Fitting a helical minibinder to a bacterial ester cyclase

The site on this bacterial ester cyclase poses a problem of mixed chemistry. Much of it is nonpolar, made of leucine, proline, methionine, phenylalanine and the small residues alanine and glycine. Scattered through that surface are acidic side chains, amides and loop backbone groups, which need hydrogen-bond partners if they lose access to water. A binder has to cover the greasy parts without stranding the polar ones.

The target sequence is: MIELSNAIDQWAEGWSSHDMERVASVFTDDCIYEDVALGVVNRGKAELIAFGNGFIAGVPDLQVEVTSRFASGDKAAAEWKMSGTHTGDLPGMPATGKTFSLRGVSTFELRGDRVTRCSDYWDVATFQKQLGFTS

The starting minibinder, 67 residues long, is: MTFEELIAELLRVAKEQGATEEEKAYVVEEFVEYYYRTAKKNGLTNEEAKVLLPLFVKNTLQLYRAR

The two are predicted to dock like this:
């Protein structure tokens, strides 16, 4: 659907502008936003916004670039690159000052013209290594 | 929610993740001395900080155990 493609763009632009209200605006009120890599499930916009603001506080220059996407019916997926500088504390990961760049995939499920479920799949092992928490 | 309620939730989450008594003490120390100040400085409410507790505990325990 054309609307799923626009939602993916708004989702990525919201993260890259560090505006979690903008990210949340493409979602339903009862959305599920799961970060599979981190093992976190956010239920509803309030939890999504809190989760995102916690991440942006640690990585205030976060960028998300969609590199490939496809959609079929009410479902879509996007491959992306995520990058930034770890200049603030992340939950349980004190600031390192190091940059990171890694790839991931997000899946999306649409209800009407809004996203009801997003699941983020990415490589936490590479993230931890680039930030110096592992070899 | 009050700060005391947030600390109670932090301890509940640490217990769920299998923290020992020593590890719980470490988790509380790291939260109170460092992360809570960061959260408040960045404008997070206690309710928002609660959302981040499972991740905070998971990462903090991982770092403690790797030392």
């Amino acid at each position: 659907m054309i609307e799923l493609s626009n939602a993916i763009d708004q989702w990525a632009e919201g993260w890259s502008s560090h505006d979690m209200e903008r990210v949340a605006s493409v979602f339903t009120d009862d959305c599920i936003y799961e970060d599979v890599a981190l093992g976190v499930v956010n239920r509803g916009k309030a939890e999504l916004i809190a989760f995102g603001n916690g991440f942006i506080a640690g990585v205030p220059d976060l960028q998300v670039e969609v590199t490939s996407r496809f959609a079929s019916g009410d479902k879509a997926a996007a491959e992306w690159k995520m990058s930034g500088t770890h200049t603030g504390d992340l939950p349980g990961m004190p600031a390192t000052g190091k940059t990171f760049s890694l790839r991931g995939v997000s899946t999306f499920e649409l209800r009407g013209d809004r996203v009801t479920r997003c699941s983020d799949y990415w490589d936490v092992a590479t993230f931890q290594k680039q930030l110096g928490f592992t070899s | 929610m009050t700060f005391e309620e947030l600390i109670a939730e932090l301890l509940r989450v640490a217990k769920e993740q299998g923290a020992t008594e020593e590890e719980k003490a470490y988790v509380v120390e790291e939260f109170v001395e460092y992360y809570y100040r960061t959260a408040k400085k960045n404008g997070l409410t206690n309710e928002e900080a609660k959302v981040l507790l499972p991740l905070f505990v998971k990462n903090t325990l991982q770092l403690y155990r790797a030392r």

All structures and binding outcomes here are computed predictions, and none comes from an assay.

The starting design meets the target through its second and third helices. On helix 2, Y35 and T38 lie against the target loop containing D89, L90 and P91, while N42 touches target A57. Helix 3 runs from a target helix bearing E47, A50, F51 and G54, past that same loop, to target Q128 and F133. Each round makes a replacement in the template, meaning the best design so far, and is judged against it. The starting design is the first template.

Round 1 tries A25V, and computed binding goes down sharply. Binder A25 sits in helix 2 with no steady target contact, yet the variant has no reliable placement on the target. Valine branches close to the backbone and suits a helix less well than alanine, so the cause may lie within the binder. The template stays as it is.

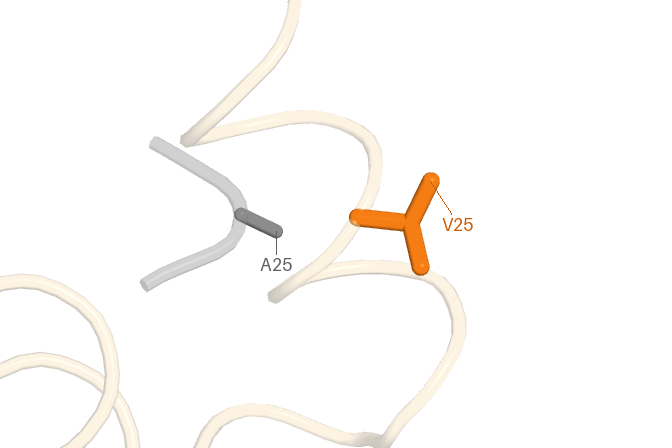
A25V, with the variant laid onto the earlier pose and no target residue near enough to draw; close-ups show the old side chain in gray, the new one in orange and any target residues in blue. Only one of the repeated predictions is pictured each time, with dashes for its possible hydrogen bonds; some don't hold up in repeat predictions, and the text doesn't count them.

With E30Q in round 2, computed binding also goes down by a large margin. This helix 2 residue has no lasting partner on the target either, and exchanging its acid for an amide leaves the complex without a dependable pose. Interface contacts do not explain the loss.

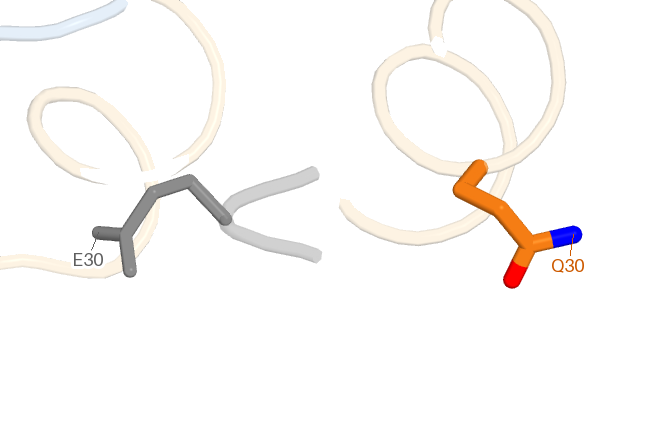
E30Q, with the variant laid onto the earlier pose and no target residue close enough to show.

Round 3 makes Q62E, which sends computed binding far down. Binder Q62, in helix 3, hydrogen-bonds to target Q128, whereas the variant cannot be placed with confidence. Glutamate has nearly the same shape as glutamine, but it is charged and can only accept hydrogen bonds. Either difference could matter here.

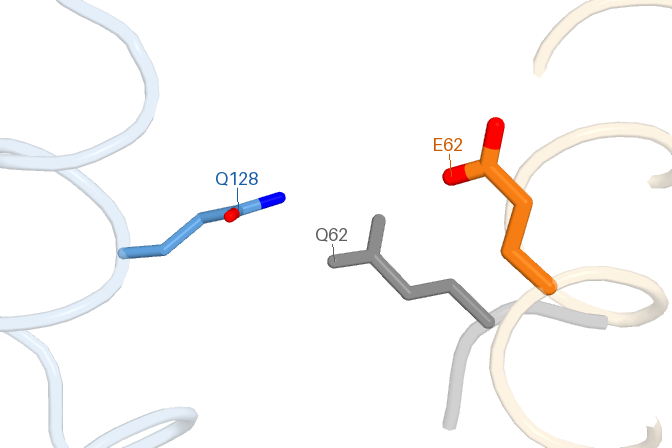
Q62E beside target Q128.

Round 4 tests K58M, and computed binding goes down steeply. From helix 3, binder K58 hydrogen-bonds to the backbone of target L38. Methionine offers a similarly long, flexible chain without the charged amino group that donates the bond. No trustworthy pose emerges, which suggests that the tip of the lysine matters.

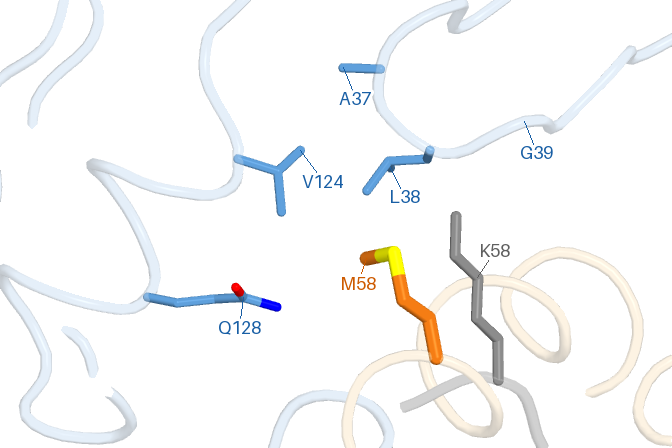
K58M with target A37, L38, G39, V124 and Q128.

The replacement in round 5 is V51M, and computed binding goes down a long way. Binder V51, in helix 3, rests against target E47 and A50, while the methionine variant has no convincing docked position. Both side chains are nonpolar, so the likelier problem is length: a valine lying directly on a target helix may have little spare room.

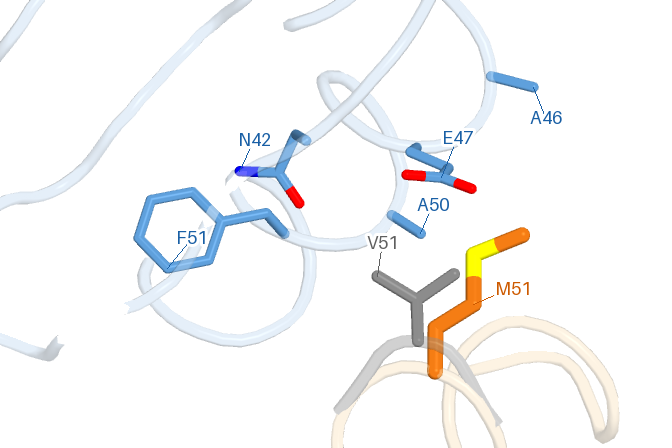
V51M with target N42, A46, E47, A50 and F51.

In round 6, L63Q makes computed binding go down. Binder L63, late in helix 3, lies against target F133, and glutamine keeps that contact. What changes is its chemistry, since a polar amide is probably a poorer cover for a phenyl ring than leucine is. A contact can survive a replacement and still be worth less.

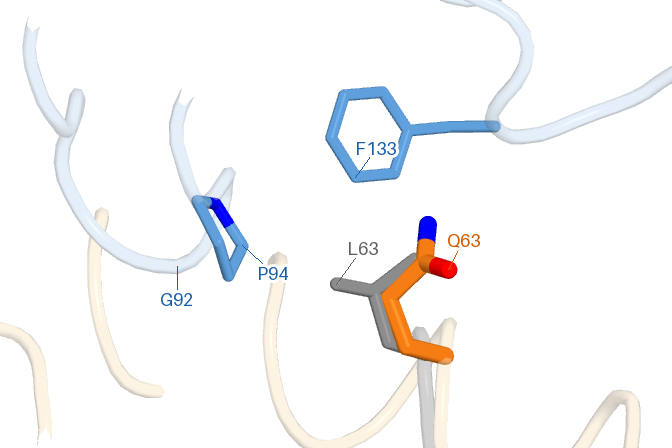
L63Q with target G92, P94 and F133.

Round 7 introduces L52D, and computed binding goes down. Binder L52, in helix 3, bridges target F51, G54 and P91, but aspartate reaches only P91. Elsewhere on the binder, Y34 takes over from Y35 against target P91, R37 forms a salt bridge with target D89, and V51 picks up target F51. These additions apparently cannot repay the cost of putting a short, charged group on a nonpolar patch.

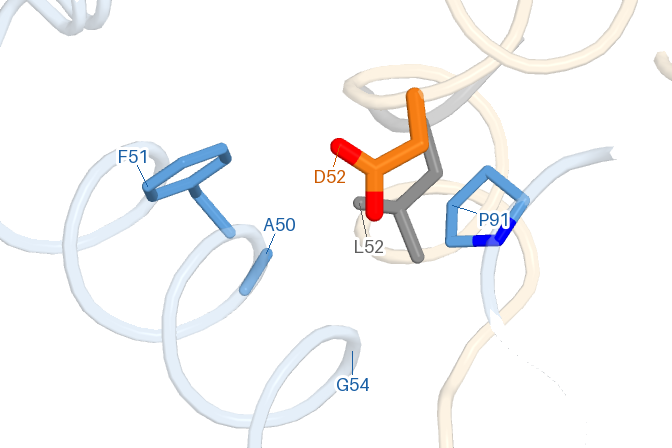
L52D with target A50, F51, G54 and P91.

Y34W follows in round 8, and computed binding goes down heavily. In the template, Y34 of helix 2 makes no steady contact, although it is near the target's D89 loop. The variant yields no reliable pose. The larger indole ring might crowd that loop, but no lost contact accounts for the result.

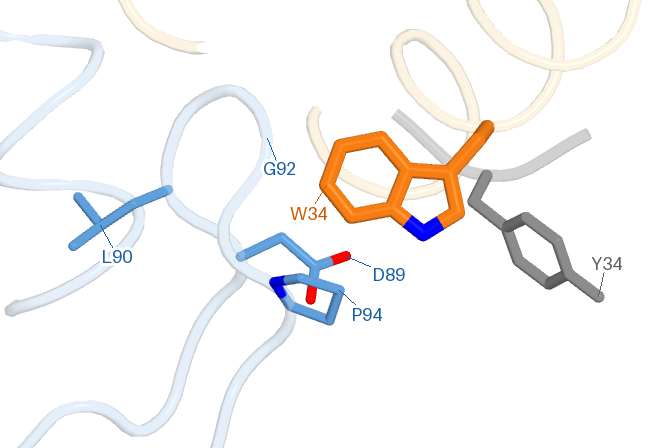
Y34W, with the variant laid onto the earlier pose, near target D89, L90, G92 and P94.

Round 9 tries K58Q, and computed binding goes down sharply. Glutamine can donate a hydrogen bond, so in principle it could take over lysine's link to the backbone of target L38, yet the docking becomes uncertain. Taken with K58M, this suggests that the position needs lysine's positive charge, or a donor at lysine's full reach.

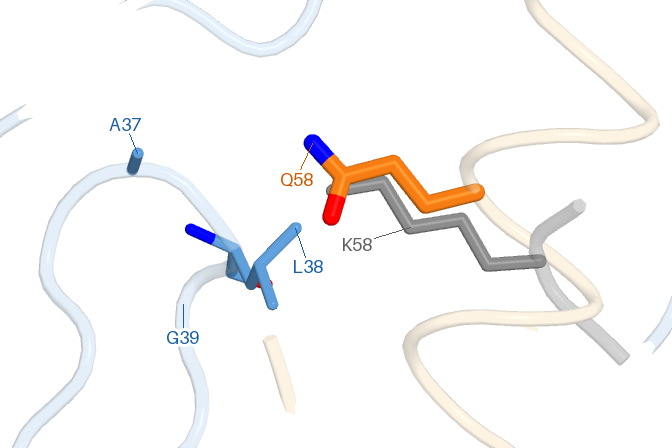
K58Q with target A37, L38 and G39.

For Y35T, in round 10, computed binding goes down. The ring of binder Y35 spreads from helix 2 across target D89, L90 and P91, whereas threonine only grazes target G92. Threonine retains a hydroxyl but little of the surface, so the loss probably reflects the missing ring, with weaker helix formation a possible added cost.

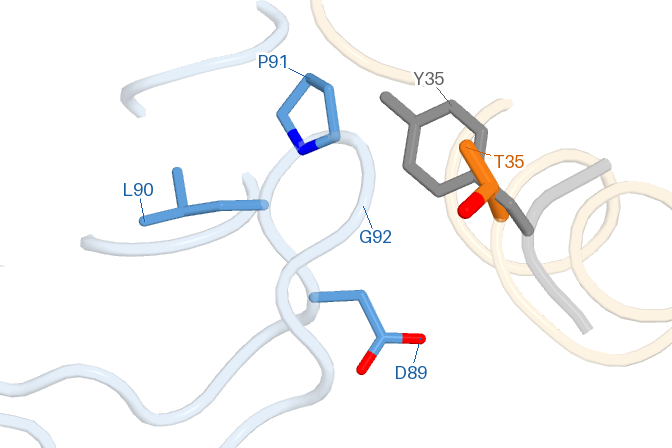
Y35T with target D89, L90, P91 and G92.

Round 11 makes F56Y, and computed binding goes far down. Binder F56, in helix 3, sits against target P91 and G92, a natural pairing because aromatic faces lie well on proline rings and on bare glycine backbone. Adding a hydroxyl is enough to leave the pose unresolved. That group may lack either space or a hydrogen-bond partner.

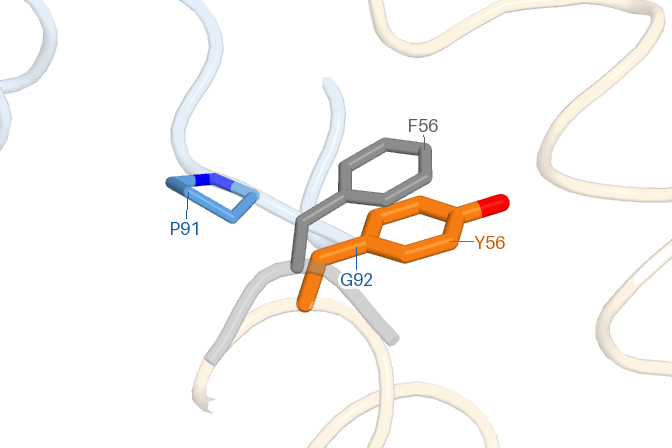
F56Y with target P91 and G92.

When round 12 tests Q62D, computed binding goes down steeply. Aspartate replaces the amide that bonds to target Q128 with a shorter acid, and no dependable complex results. Because glutamate fares similarly at glutamine's own length, the negative charge or the missing donor is a better shared explanation than reach.

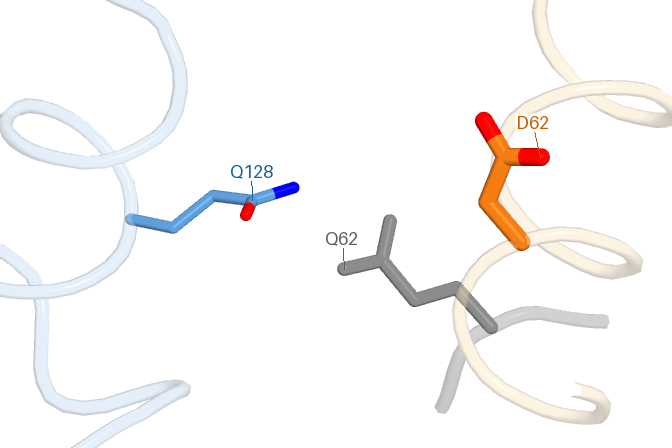
Q62D beside target Q128.

Round 13 brings L55I, and computed binding goes down by a large margin. Binder L55, in helix 3, nestles among target L38, V40 and P91, while the variant cannot be positioned reliably. Isoleucine has the same atoms as leucine but branches nearer the backbone. This spot therefore seems to select for shape as well as for nonpolar character.

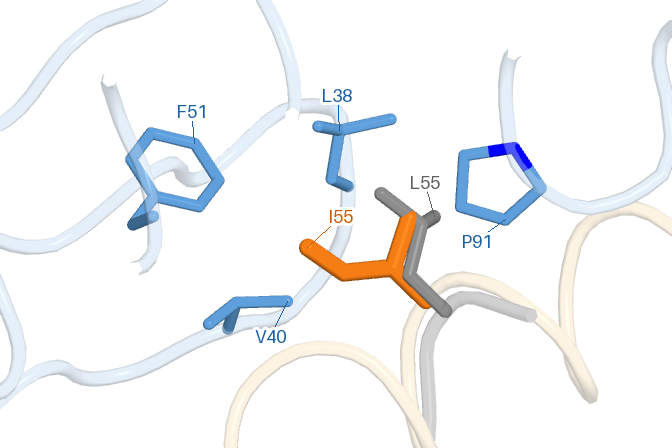
L55I with target L38, V40, F51 and P91.

E48Q is the replacement in round 14, and computed binding goes down. Binder E48, early in helix 3, lies against target A50. Glutamine touches target E47 instead, and binder L52 loses its contact with target G54. Removing an acid near an acidic target residue might look helpful, but here it appears to shift the helix into a poorer fit.

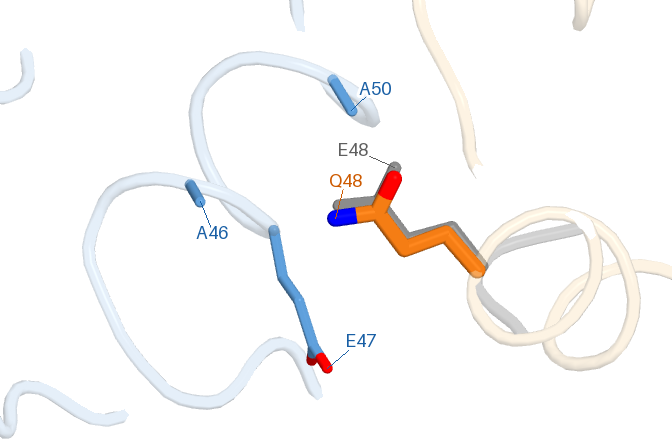
E48Q, with the old binder laid onto the new pose, near target A46, E47 and A50.

Round 15 tries L52Y, and computed binding goes down. Tyrosine keeps leucine's contacts with target F51, G54 and P91 and adds hydrogen bonds to the backbone of target F51 and F55. Binder Y34 again displaces Y35 on target P91, and R37 pairs with target D89. However, binder T38 loses its hydrogen bond to D89, and K58 loses its bond to the backbone of target L38. The larger ring seems to gain locally while unseating other parts of the interface.

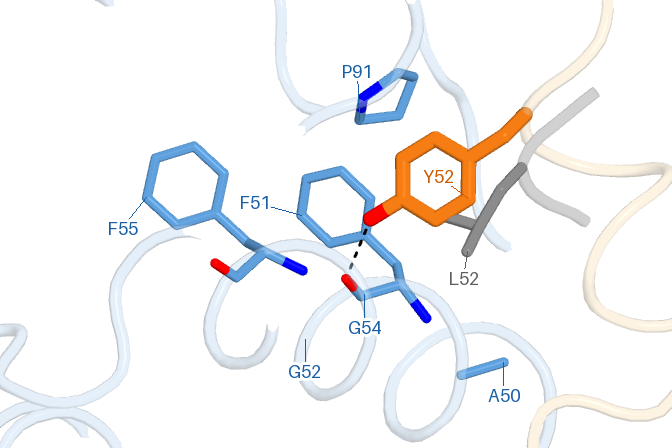
L52Y with target A50, F51, G52, G54, F55 and P91.

Round 16 makes Y36E, and computed binding goes up sharply. Neither tyrosine nor glutamate at this helix 2 position has a steady target contact, so the effect appears indirect. Binder Y34 now meets target P91, Y35 lets go of it, and R37 forms a salt bridge with target D89. That rearrangement also accompanies L52D and L52Y, so it does not guarantee a gain. It may pay off here because no other contact is sacrificed, or glutamate may help the binder's own structure. Y36E is carried forward into the template.

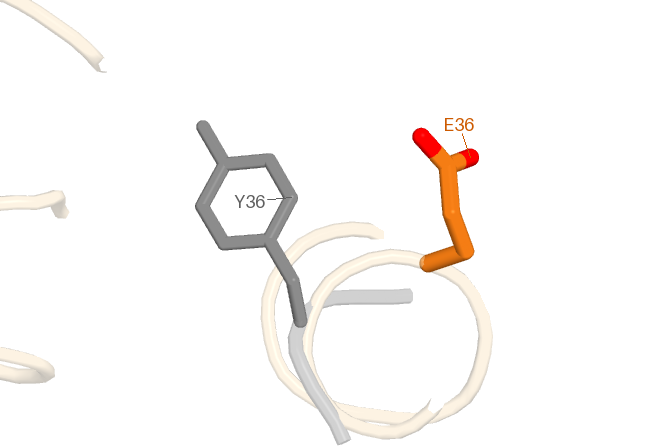
Y36E, with the old binder laid onto the new pose and no target residue close enough to show.

Round 17 adds L52F to this template, and computed binding goes down steeply. Phenylalanine retains target F51, G54 and P91 and also reaches target A50, but binder K58 loses its hydrogen bond to the backbone of target L38. Both aromatic replacements at position 52 break that bond, which suggests that a ring props helix 3 out of place. Aspartate, by contrast, covers too little. The template keeps leucine.

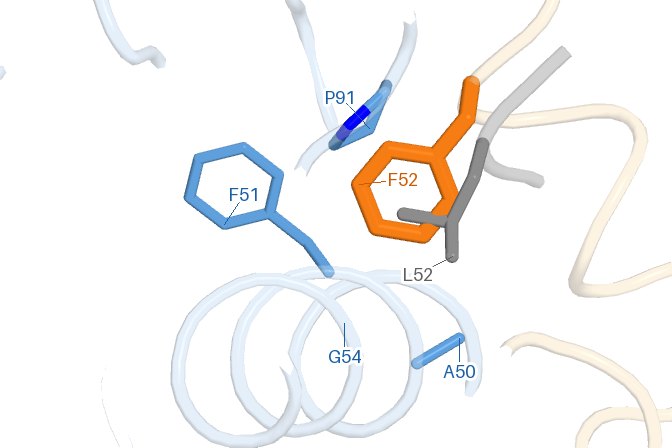
L52F with target A50, F51, G54 and P91.

Round 18 tests A49L, and computed binding goes up. Position 49, in helix 3, has no steady target contact with either side chain, but its neighbor E48 gains a hydrogen bond to target N53. Leucine may adjust the packing at the start of the helix so that E48 is better presented. A49L joins Y36E in the template.

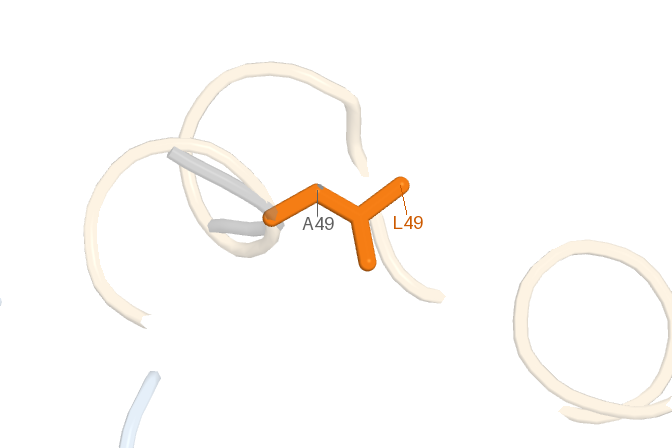
A49L, with no target residue near enough to draw.

The best design overall is Y36E/A49L. Its computed binding is far above that of the start, and its interface is predicted with confidence. Its sequence is: MTFEELIAELLRVAKEQGATEEEKAYVVEEFVEYYERTAKKNGLTNEELKVLLPLFVKNTLQLYRAR

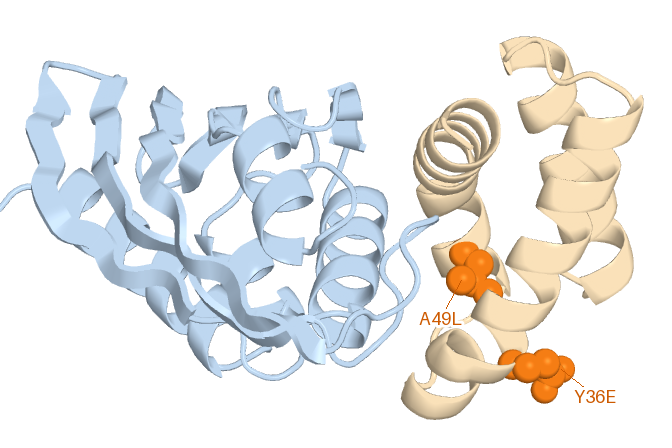
The whole final complex, with the target in pale blue, the binder in pale orange and the side chains changed from the start as orange spheres.

For this target, the predictions favor a closely fitted nonpolar center built around target P91. Binder L52 joins that proline to target F51 and G54, L55 joins it to target L38 and V40, and F56 covers P91 and G92. These positions prefer leucine, leucine and an unsubstituted phenyl ring over the alternatives tried. On either side, compact V51 suits the target helix at E47 and A50, and nonpolar L63 suits target F133. Helix 2 meets the D89 loop through Y34, and Y35 is worth keeping aromatic on the evidence of the starting template, although it has no steady contact in the final model.

Around that center, the predictions favor polar groups with specific partners. Binder K58 bonds to the backbone of target L38, and N59 to the backbone of target P91. R37 pairs with the side chain of target D89, T38 bonds to its backbone, and E48 bonds to target N53. Position 62 prefers glutamine to either acid, even though its bond to target Q128 is absent from the final model.

The changes to avoid are a charge or an aromatic ring at 52, extra bulk at 34, 51 or 56, altered branching at 55, a polar residue at 63, and loss of the charges at 48 and 58. Positions without target contacts deserve exploration and care alike: A25V and E30Q are very costly in the predictions, yet both gains in computed binding, Y36E and A49L, come from such positions while the nonpolar center stays intact.